# Editing a minibinder against a fused MFS/spermidine synthase

The target is a fused MFS/spermidine synthase from the FCB group of bacteria, possibly just one domain of it.

Target sequence: MNTKNTNYSYGPLVDVLEYGLDSIPFTNIGSVLLLGMGAGSIIKSLRTKYNCQAPVTAVEIDPVVIDIAYKEFNIGRKEKLEIHCKDAWNFVKNCKTEFDLIIVDIFIDLTVPEKFYTPEFWRMIEKITKNNGFVLFNAGIDLKKKEVRDFVSNLPEEFIFQKNYNVLNSNTVIIKQKI

The binder is a 68-residue minibinder with three helices.

Starting design: GPDPAFRRYIDEIRDLARRYEGRSDEEADALIAELVAEFRESIDDPRERRRFFVGLQVLDSKIRAARQ

A model of the two together, with the target as the first chain:
Amino acid sequence: MNTKNTNYSYGPLVDVLEYGLDSIPFTNIGSVLLLGMGAGSIIKSLRTKYNCQAPVTAVEIDPVVIDIAYKEFNIGRKEKLEIHCKDAWNFVKNCKTEFDLIIVDIFIDLTVPEKFYTPEFWRMIEKITKNNGFVLFNAGIDLKKKEVRDFVSNLPEEFIFQKNYNVLNSNTVIIKQKI
Amino acid sequence: GPDPAFRRYIDEIRDLARRYEGRSDEEADALIAELVAEFRESIDDPRERRRFFVGLQVLDSKIRAARQ
Repeated sequence: MNTKNTNYSYGPLVDVLEYGLDSIPFTNIGSVLLLGMGAGSIIKSLRTKYNCQAPVTAVEIDPVVIDIAYKEFNIGRKEKLEIHCKDAWNFVKNCKTEFDLIIVDIFIDLTVPEKFYTPEFWRMIEKITKNNGFVLFNAGIDLKKKEVRDFVSNLPEEFIFQKNYNVLNSNTVIIKQKI
Repeated sequence: GPDPAFRRYIDEIRDLARRYEGRSDEEADALIAELVAEFRESIDDPRERRRFFVGLQVLDSKIRAARQ
């Protein structure tokens, strides 16, 4: 009998994203896009831990998840928050607003849907990222080094590759600054 | 009205958060890892899997808030 030893420390937890957020100079952040709102705990963290009062646009595909965020975190009653119940791809494709910080935290199970690794998606992200803006990507659990290299090699040239992080032995967190 | 199974899940999450009130970050992480290891494979529907993980976000947040 083969027993697989897997260490599951799940990437949607706020600690994983906060590891990346600790590198962001929040004094320069005037607008935030959150793709994959989840329960909205990262929004609470932005307001309390990072003292970020910038308007947040949050995108979440599942209305049940949005309901959880309203009920458990009182998210829908906070000022400077817009919630869109939409697919993140379609939101970004049609978005005419630019952001200082874009957080991409889209998970189904332990994986990020394959379309969010494509050059097409990341060209769309680049177009809505303000100059000197940041993109924080929770790139999934169990990504191999080769997969990370392949992803990075397909990013738009306008993104200066900052750093790949392995966080909590479970997630690759990638921080990119557009210069 | 909300889905009864979903309400039971959230109620269980709240109850579990109460039992873990004041516990360390390491204890919270271990509990969440145990729940994932025990239950992830029994959930086939991608939407239900996402909702399961969102519930774990709620659990984590409530445990950590009780320490502050």

The target's site combines helical residues, including Asp15, Ser41, Lys44, Val64, Ile68, Glu72 and Phe73, with Glu60 on a strand and loops bearing Tyr10, Ala39, Asp62, Asp109 and Leu110. All structures and binding outcomes here come from computation, not measurement.

Every edit is to the binder. Each mutant is built from and compared with the current lead, initially the starting design.

## Mutant 1

Problem: What are Ile10Leu and Phe39Val likely to do to binding?

Solution: Likely enhance it, and both edits enter the current lead. In helix 1, Ile10 rests against the target's Ile68, whereas leucine only grazes Ile68 and Glu72. Position 39, in helix 2, has no lasting target contact either way. Elsewhere, the binder's Arg40 gains a hydrogen bond to the backbone of target Ser9, while its Gln57 loses one to target Ala39. These mixed changes do not clearly explain the gain.

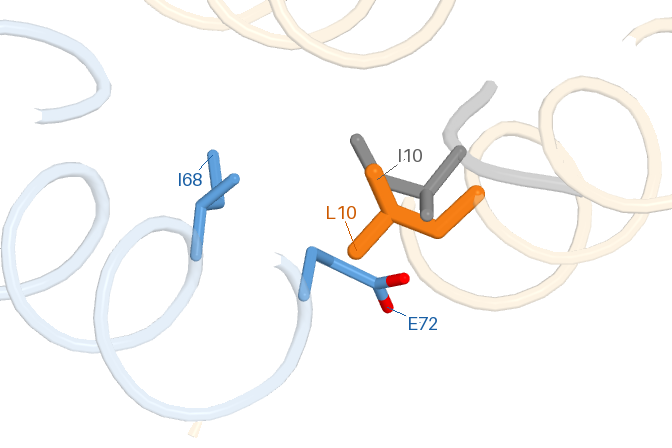
Ile10Leu near target Ile68 and Glu72, with the old side chain gray, the new one orange and target residues blue. Here and below, any dashes link polar atoms that lie close in one sampled model; the description keeps to bonds found in a majority of the models.

## Mutant 2

Problem: Do Gln57Glu and Ser61Tyr leave the binder binding better or worse than the current lead?

Solution: Better, by prediction, so both are carried forward. In helix 3, Gln57 touches the target's Tyr10 and hydrogen-bonds to its Pro12 backbone. Glutamate instead bonds to the backbone of target Ala39 and Ser41 and to the Ser41 side chain, donors well suited to a carboxylate. Tyr61 keeps serine's contact with target Phe73, and its larger ring also reaches Lys44. Either edit, or both, could be responsible.

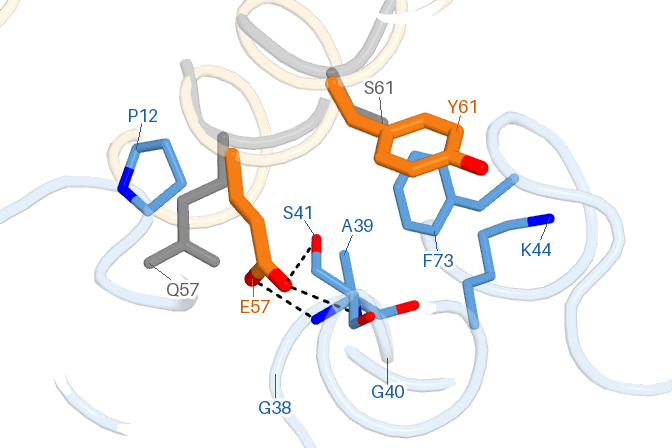
Gln57Glu and Ser61Tyr with target Ala39, Ser41, Lys44 and Phe73.

## Mutant 3

Problem: Does the mutant with Glu21Gly and Asp29Asn gain or lose affinity?

Solution: Neither; predicted affinity is about the same, and the current lead stays. Position 21 lies in a loop and does not engage the target. Asp29, in helix 2, merely brushes target Thr3, and asparagine lets go, so little seems at stake.

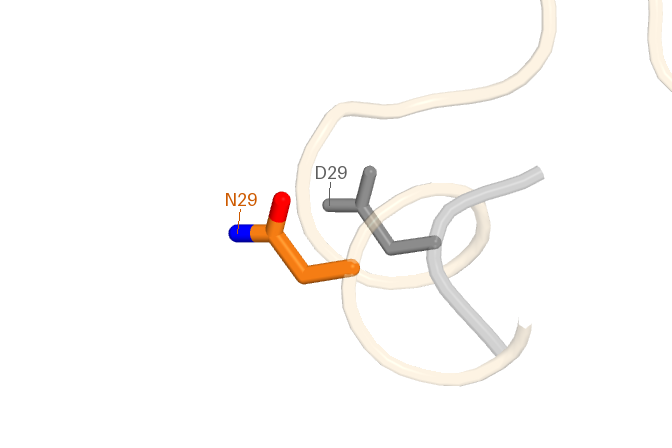
Asp29Asn, with no target residue close enough to draw.

## Mutant 4

Problem: What's the likely effect of Arg40Glu and Arg51Met?

Solution: Likely a loss in binding, so neither is kept. Arg51, in helix 3, forms a salt bridge with target Asp62 and lies against Val64. Uncharged methionine keeps only the Val64 contact. In helix 2, Glu40 meets target Tyr8, where arginine skims Leu110, and the binder repositions. The lost charge pair is a plausible cause, though it is not tested alone.

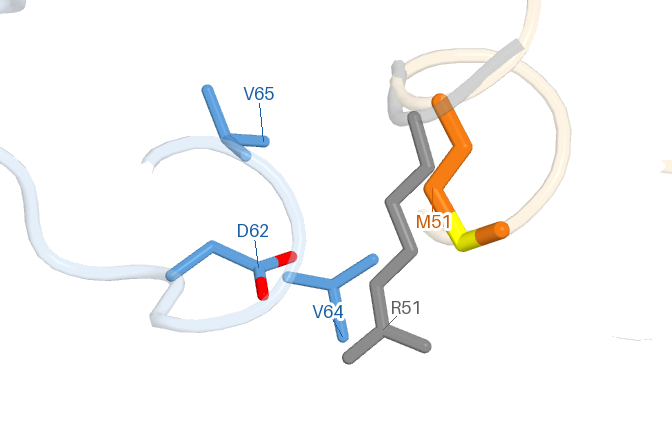
Arg51Met beside target Asp62, Val64 and Val65.

## Mutant 5

Problem: Are Arg50Asn, Glu57Trp, Asp60Gln and Tyr61Val likely to hurt the interaction?

Solution: Yes, they likely hurt it, and the current lead stands. All sit in helix 3. Asn50 gives up arginine's salt bridge with target Glu60 and its bond to the Phe107 backbone, bonding to the Asp109 backbone instead. Trp57 trades glutamate's hydrogen bonds for nonpolar contact with target Leu13 and Leu110. Val61 retains target Phe73 but loses Lys44, while Gln60 newly touches Pro12. The binder settles differently, and the new contacts apparently cannot replace the old ones.

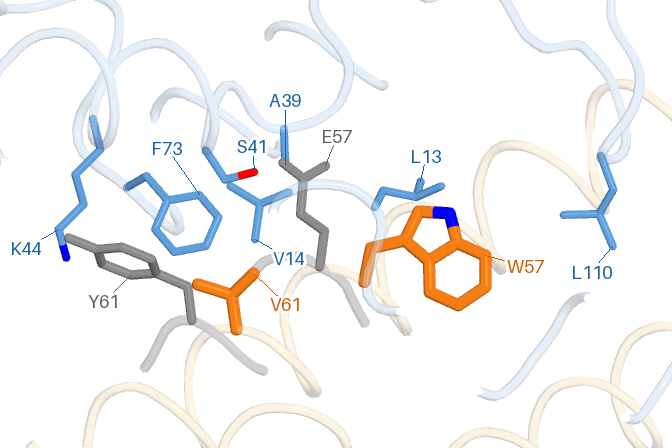
Glu57Trp and Tyr61Val with target Leu13, Ser41, Lys44, Phe73 and Leu110.

## Mutant 6

Problem: Might the mutant with Arg40Ile, Phe53Ile, Glu57Asp and Lys62Phe bind more poorly?

Solution: Yes, much poorer binding is expected, and the edits are dropped. Asp57 keeps the charge and the bond to the target's Ser41 side chain but loses the backbone bonds, perhaps because it is shorter. Ile40, Ile53 and Phe62 replace light contacts with firmer ones, to target Tyr8, Phe107 with Leu110, and Phe73 respectively. Yet the binder shifts, and added hydrophobic contact does not rescue this combination.

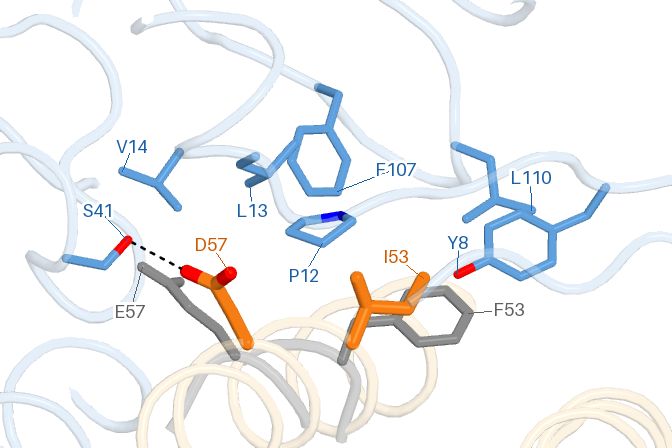
Glu57Asp and Phe53Ile with target Ser41, Phe107 and Leu110.

## Mutant 7

Problem: What are Asp29Tyr, Arg51Phe, Phe53Met and Glu57Ser likely to do to binding?

Solution: Likely diminish it greatly, so none is kept. The model cannot place this mutant reliably, leaving its contacts unknown. In the current lead, Asp29 and Phe53 hardly meet the target, whereas Arg51 pairs with target Asp62 and Glu57 bonds to Ala39 and Ser41. Removing both charged groups may be the problem.

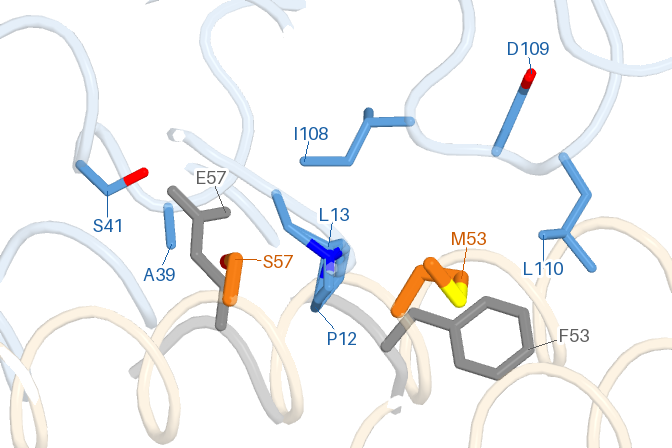
Glu57Ser and Phe53Met with target Ala39, Ser41, Asp109 and Leu110.

## Mutant 8

Problem: Do Leu10Lys, Ala33Glu, Arg49Phe and Asp60Glu leave binding better or worse?

Solution: Worse, in the model, and the current lead remains. Glu33 and Glu60 both newly reach target Tyr10. However, Phe49 exchanges a salt bridge with target Asp109 for contact with Leu110, and Lys10 loses leucine's slight touch on Glu72. The binder moves, and its Arg14 no longer pairs with target Glu72. No single edit can be blamed.

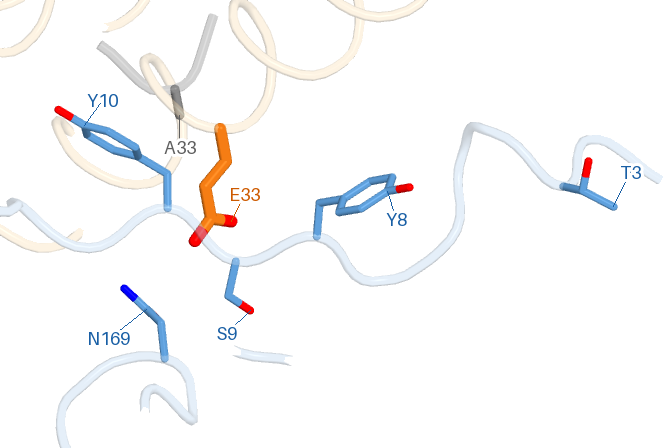
Ala33Glu near target Tyr8, Ser9 and Tyr10.

## Mutant 9

Problem: Does the mutant with Leu10Ile, Arg51Ile, Val54Ala and Lys62Leu gain or lose affinity?

Solution: It loses a great deal of predicted affinity and is set aside. Val54, in helix 3, nestles among target Gly38, Ala39, Val65 and Ile68; alanine reaches only Val65, probably leaving that hollow underfilled. Ile51 keeps target Val64 but cannot pair with Asp62, although the binder's Arg47 takes over that salt bridge. Ile10 leans more firmly on target Glu72, while Leu62 loses touch with it.

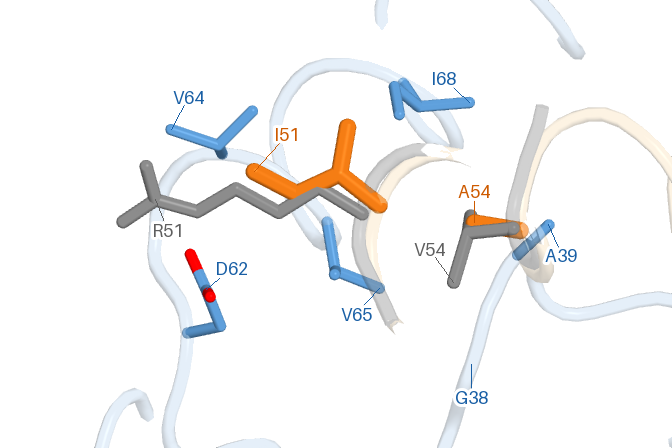
Arg51Ile and Val54Ala with target Gly38, Ala39, Asp62, Val64, Val65 and Ile68.

## Mutant 10

Problem: What's the likely effect of Ala33Gly and Phe53Tyr?

Solution: Likely no real change, and neither is adopted. Position 33 makes no persistent target contact with either residue. In helix 3, Phe53 grazes target Tyr10 and tyrosine grazes Asp109. Swapping similar rings at a lightly engaged position seems to matter little.

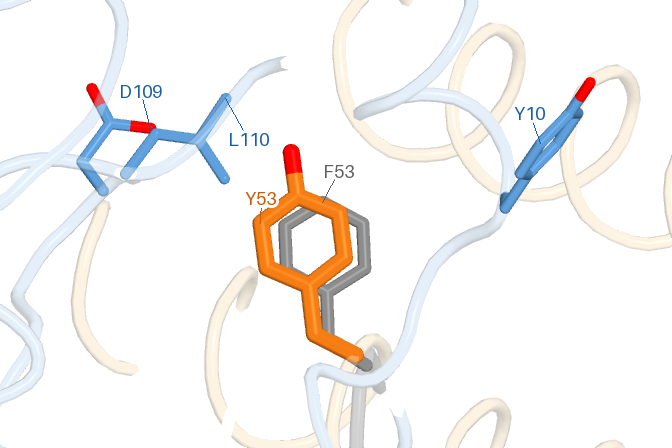
Phe53Tyr near target Tyr10, Asp109 and Leu110.

## Mutant 11

Problem: Are Arg47Tyr and Arg49Glu likely to hurt the interaction?

Solution: No, it probably stays about the same, and the current lead is retained. Both sit early in helix 3. Glu49 puts a negative charge near target Asp109, arginine's former partner, but finds a salt bridge with Lys4. Tyr47 leaves a faint contact with target Asp62 to lie against Ile108. Gains and losses may cancel, suggesting that the Asp109 bridge is replaceable.

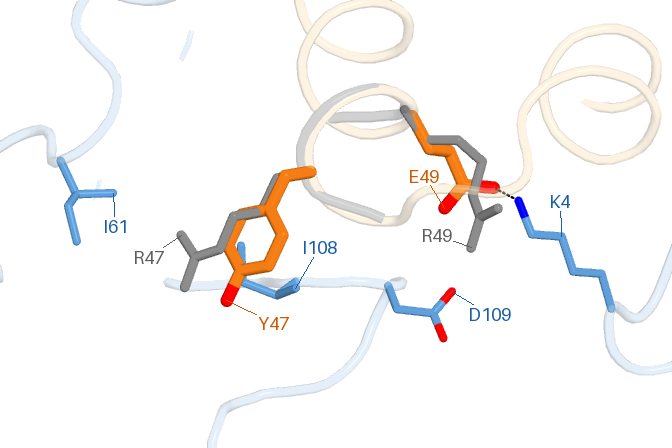
Arg49Glu and Arg47Tyr with target Lys4, Ile108 and Asp109.

## Mutant 12

Problem: Might the mutant with Leu56Arg and Tyr61Gln bind more poorly?

Solution: Yes, far poorer binding is expected, so both edits are discarded. No dependable bound arrangement emerges. In the current lead, Leu56 has no stable target contact, while Tyr61 covers target Lys44 and Phe73. Losing the ring is a reasonable suspect, though a new charge at 56 could also disturb helix 3.

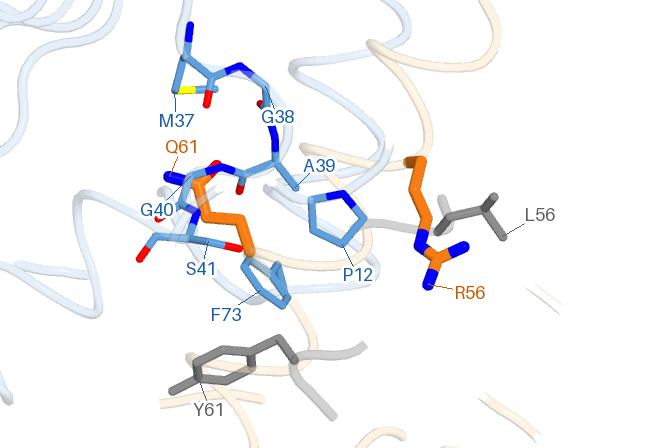
Tyr61Gln and Leu56Arg, laid onto the earlier design's pose, near target Pro12, Ser41 and Phe73.

## Mutant 13

Problem: What are Asp11Arg, Ile13Val, Phe53Arg and Tyr61Ser likely to do to binding?

Solution: Likely diminish it sharply, and none goes forward. Positions 11 and 13, in helix 1, do not engage the target. Arg53 turns a glancing contact with target Tyr10 into hydrogen bonds to the Ser9 and Tyr10 backbone. Ser61 keeps target Phe73 but loses Lys44, and the binder sits differently. This again fits a need for a large side chain at 61, without isolating it.

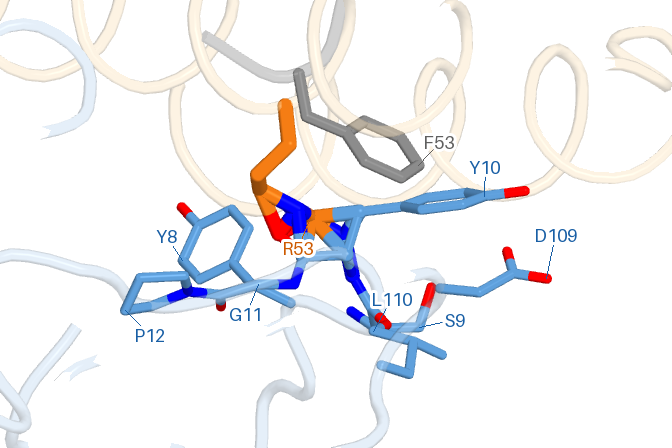
Phe53Arg beside target Tyr8, Ser9 and Tyr10.

## Mutant 14

Problem: Do Arg7Ala, Asp29Asn, Glu48Gln and Arg64Lys leave binding better or worse?

Solution: Better, by prediction, and this mutant becomes the current lead. Late in helix 3, Lys64 forms a salt bridge with target Asp15 that Arg64 lacks in the preceding lead. Ala7, Asn29 and Gln48 have no lasting target contacts, while the binder's Arg40 presses closer to target Leu110. The bridge may help, but Arg64 also makes it in mutants 4, 6 and 11, none of which improves, so the credit is uncertain.

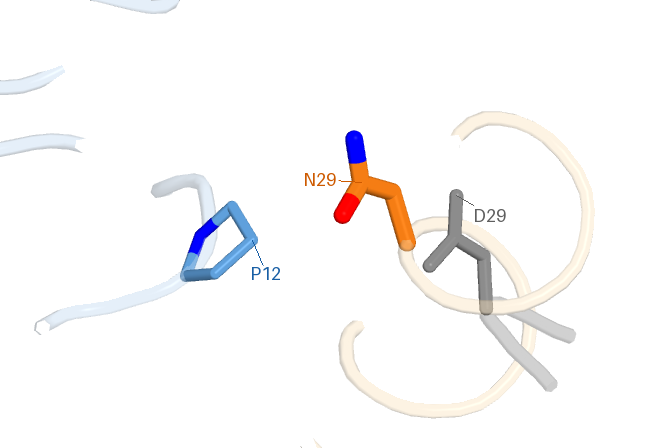
Asp29Asn with target Pro12.

## Mutant 15

Problem: Does the mutant with Arg40His and Tyr61Pro gain or lose affinity?

Solution: It loses predicted affinity by a wide margin, and the current lead holds. Tyr61 now touches target Val14, Ser41, Lys44 and Phe73. Proline keeps none of these and, lacking a backbone NH, probably distorts helix 3. His40 only skims target Asp109 and Leu110, where arginine rests on Leu110. The binder shifts, and its Lys64 parts from target Asp15.

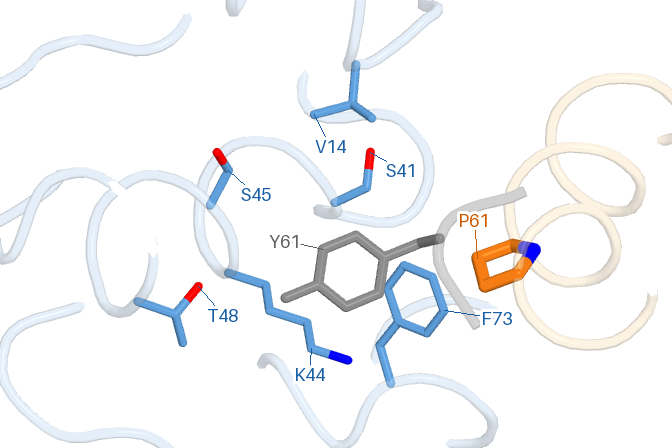
Tyr61Pro with target Val14, Ser41, Lys44 and Phe73.

## The final design

Mutant 14 is the best overall, carrying Arg7Ala, Ile10Leu, Asp29Asn, Phe39Val, Glu48Gln, Gln57Glu, Ser61Tyr and Arg64Lys. It is predicted to bind far better than the start, with a confidently modelled interface.

Final sequence: GPDPAFARYLDEIRDLARRYEGRSDEEANALIAELVAEVRESIDDPRQRRRFFVGLEVLDYKIKAARQ

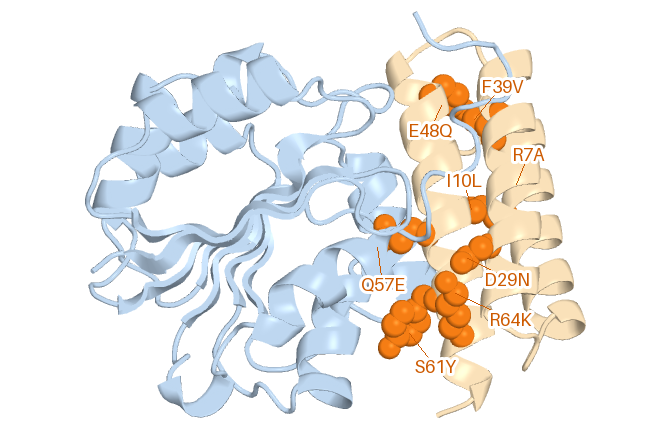
The whole final complex, with the target pale blue, the binder pale orange and side chains that differ from the start as orange spheres.

## What this target wants

The predictions favor an interface carried by binder helix 3, though every mutant combines edits, so individual roles are inferred. Position 57 suits glutamate, bonding to target Ala39 and Ser41. Position 61 suits a large aromatic, tyrosine here, against target Lys44 and Phe73. Position 54 suits a compact hydrophobe such as valine, filling the space by target Val65 and Ile68.

Around these, the models favor positive side chains facing the target's acids: binder Arg50 with Glu60, Arg51 with Asp62, Arg14 and Lys62 with Glu72, and Lys64 with Asp15. Binder positions 21, 29, 47 and 49 look more forgiving, and 53 accepts phenylalanine or tyrosine.

The predictions argue against removing the charge at 51, shrinking 54, replacing glutamate at 57, putting a smaller residue or proline at 61, and trading well-placed polar contacts for hydrophobic bulk.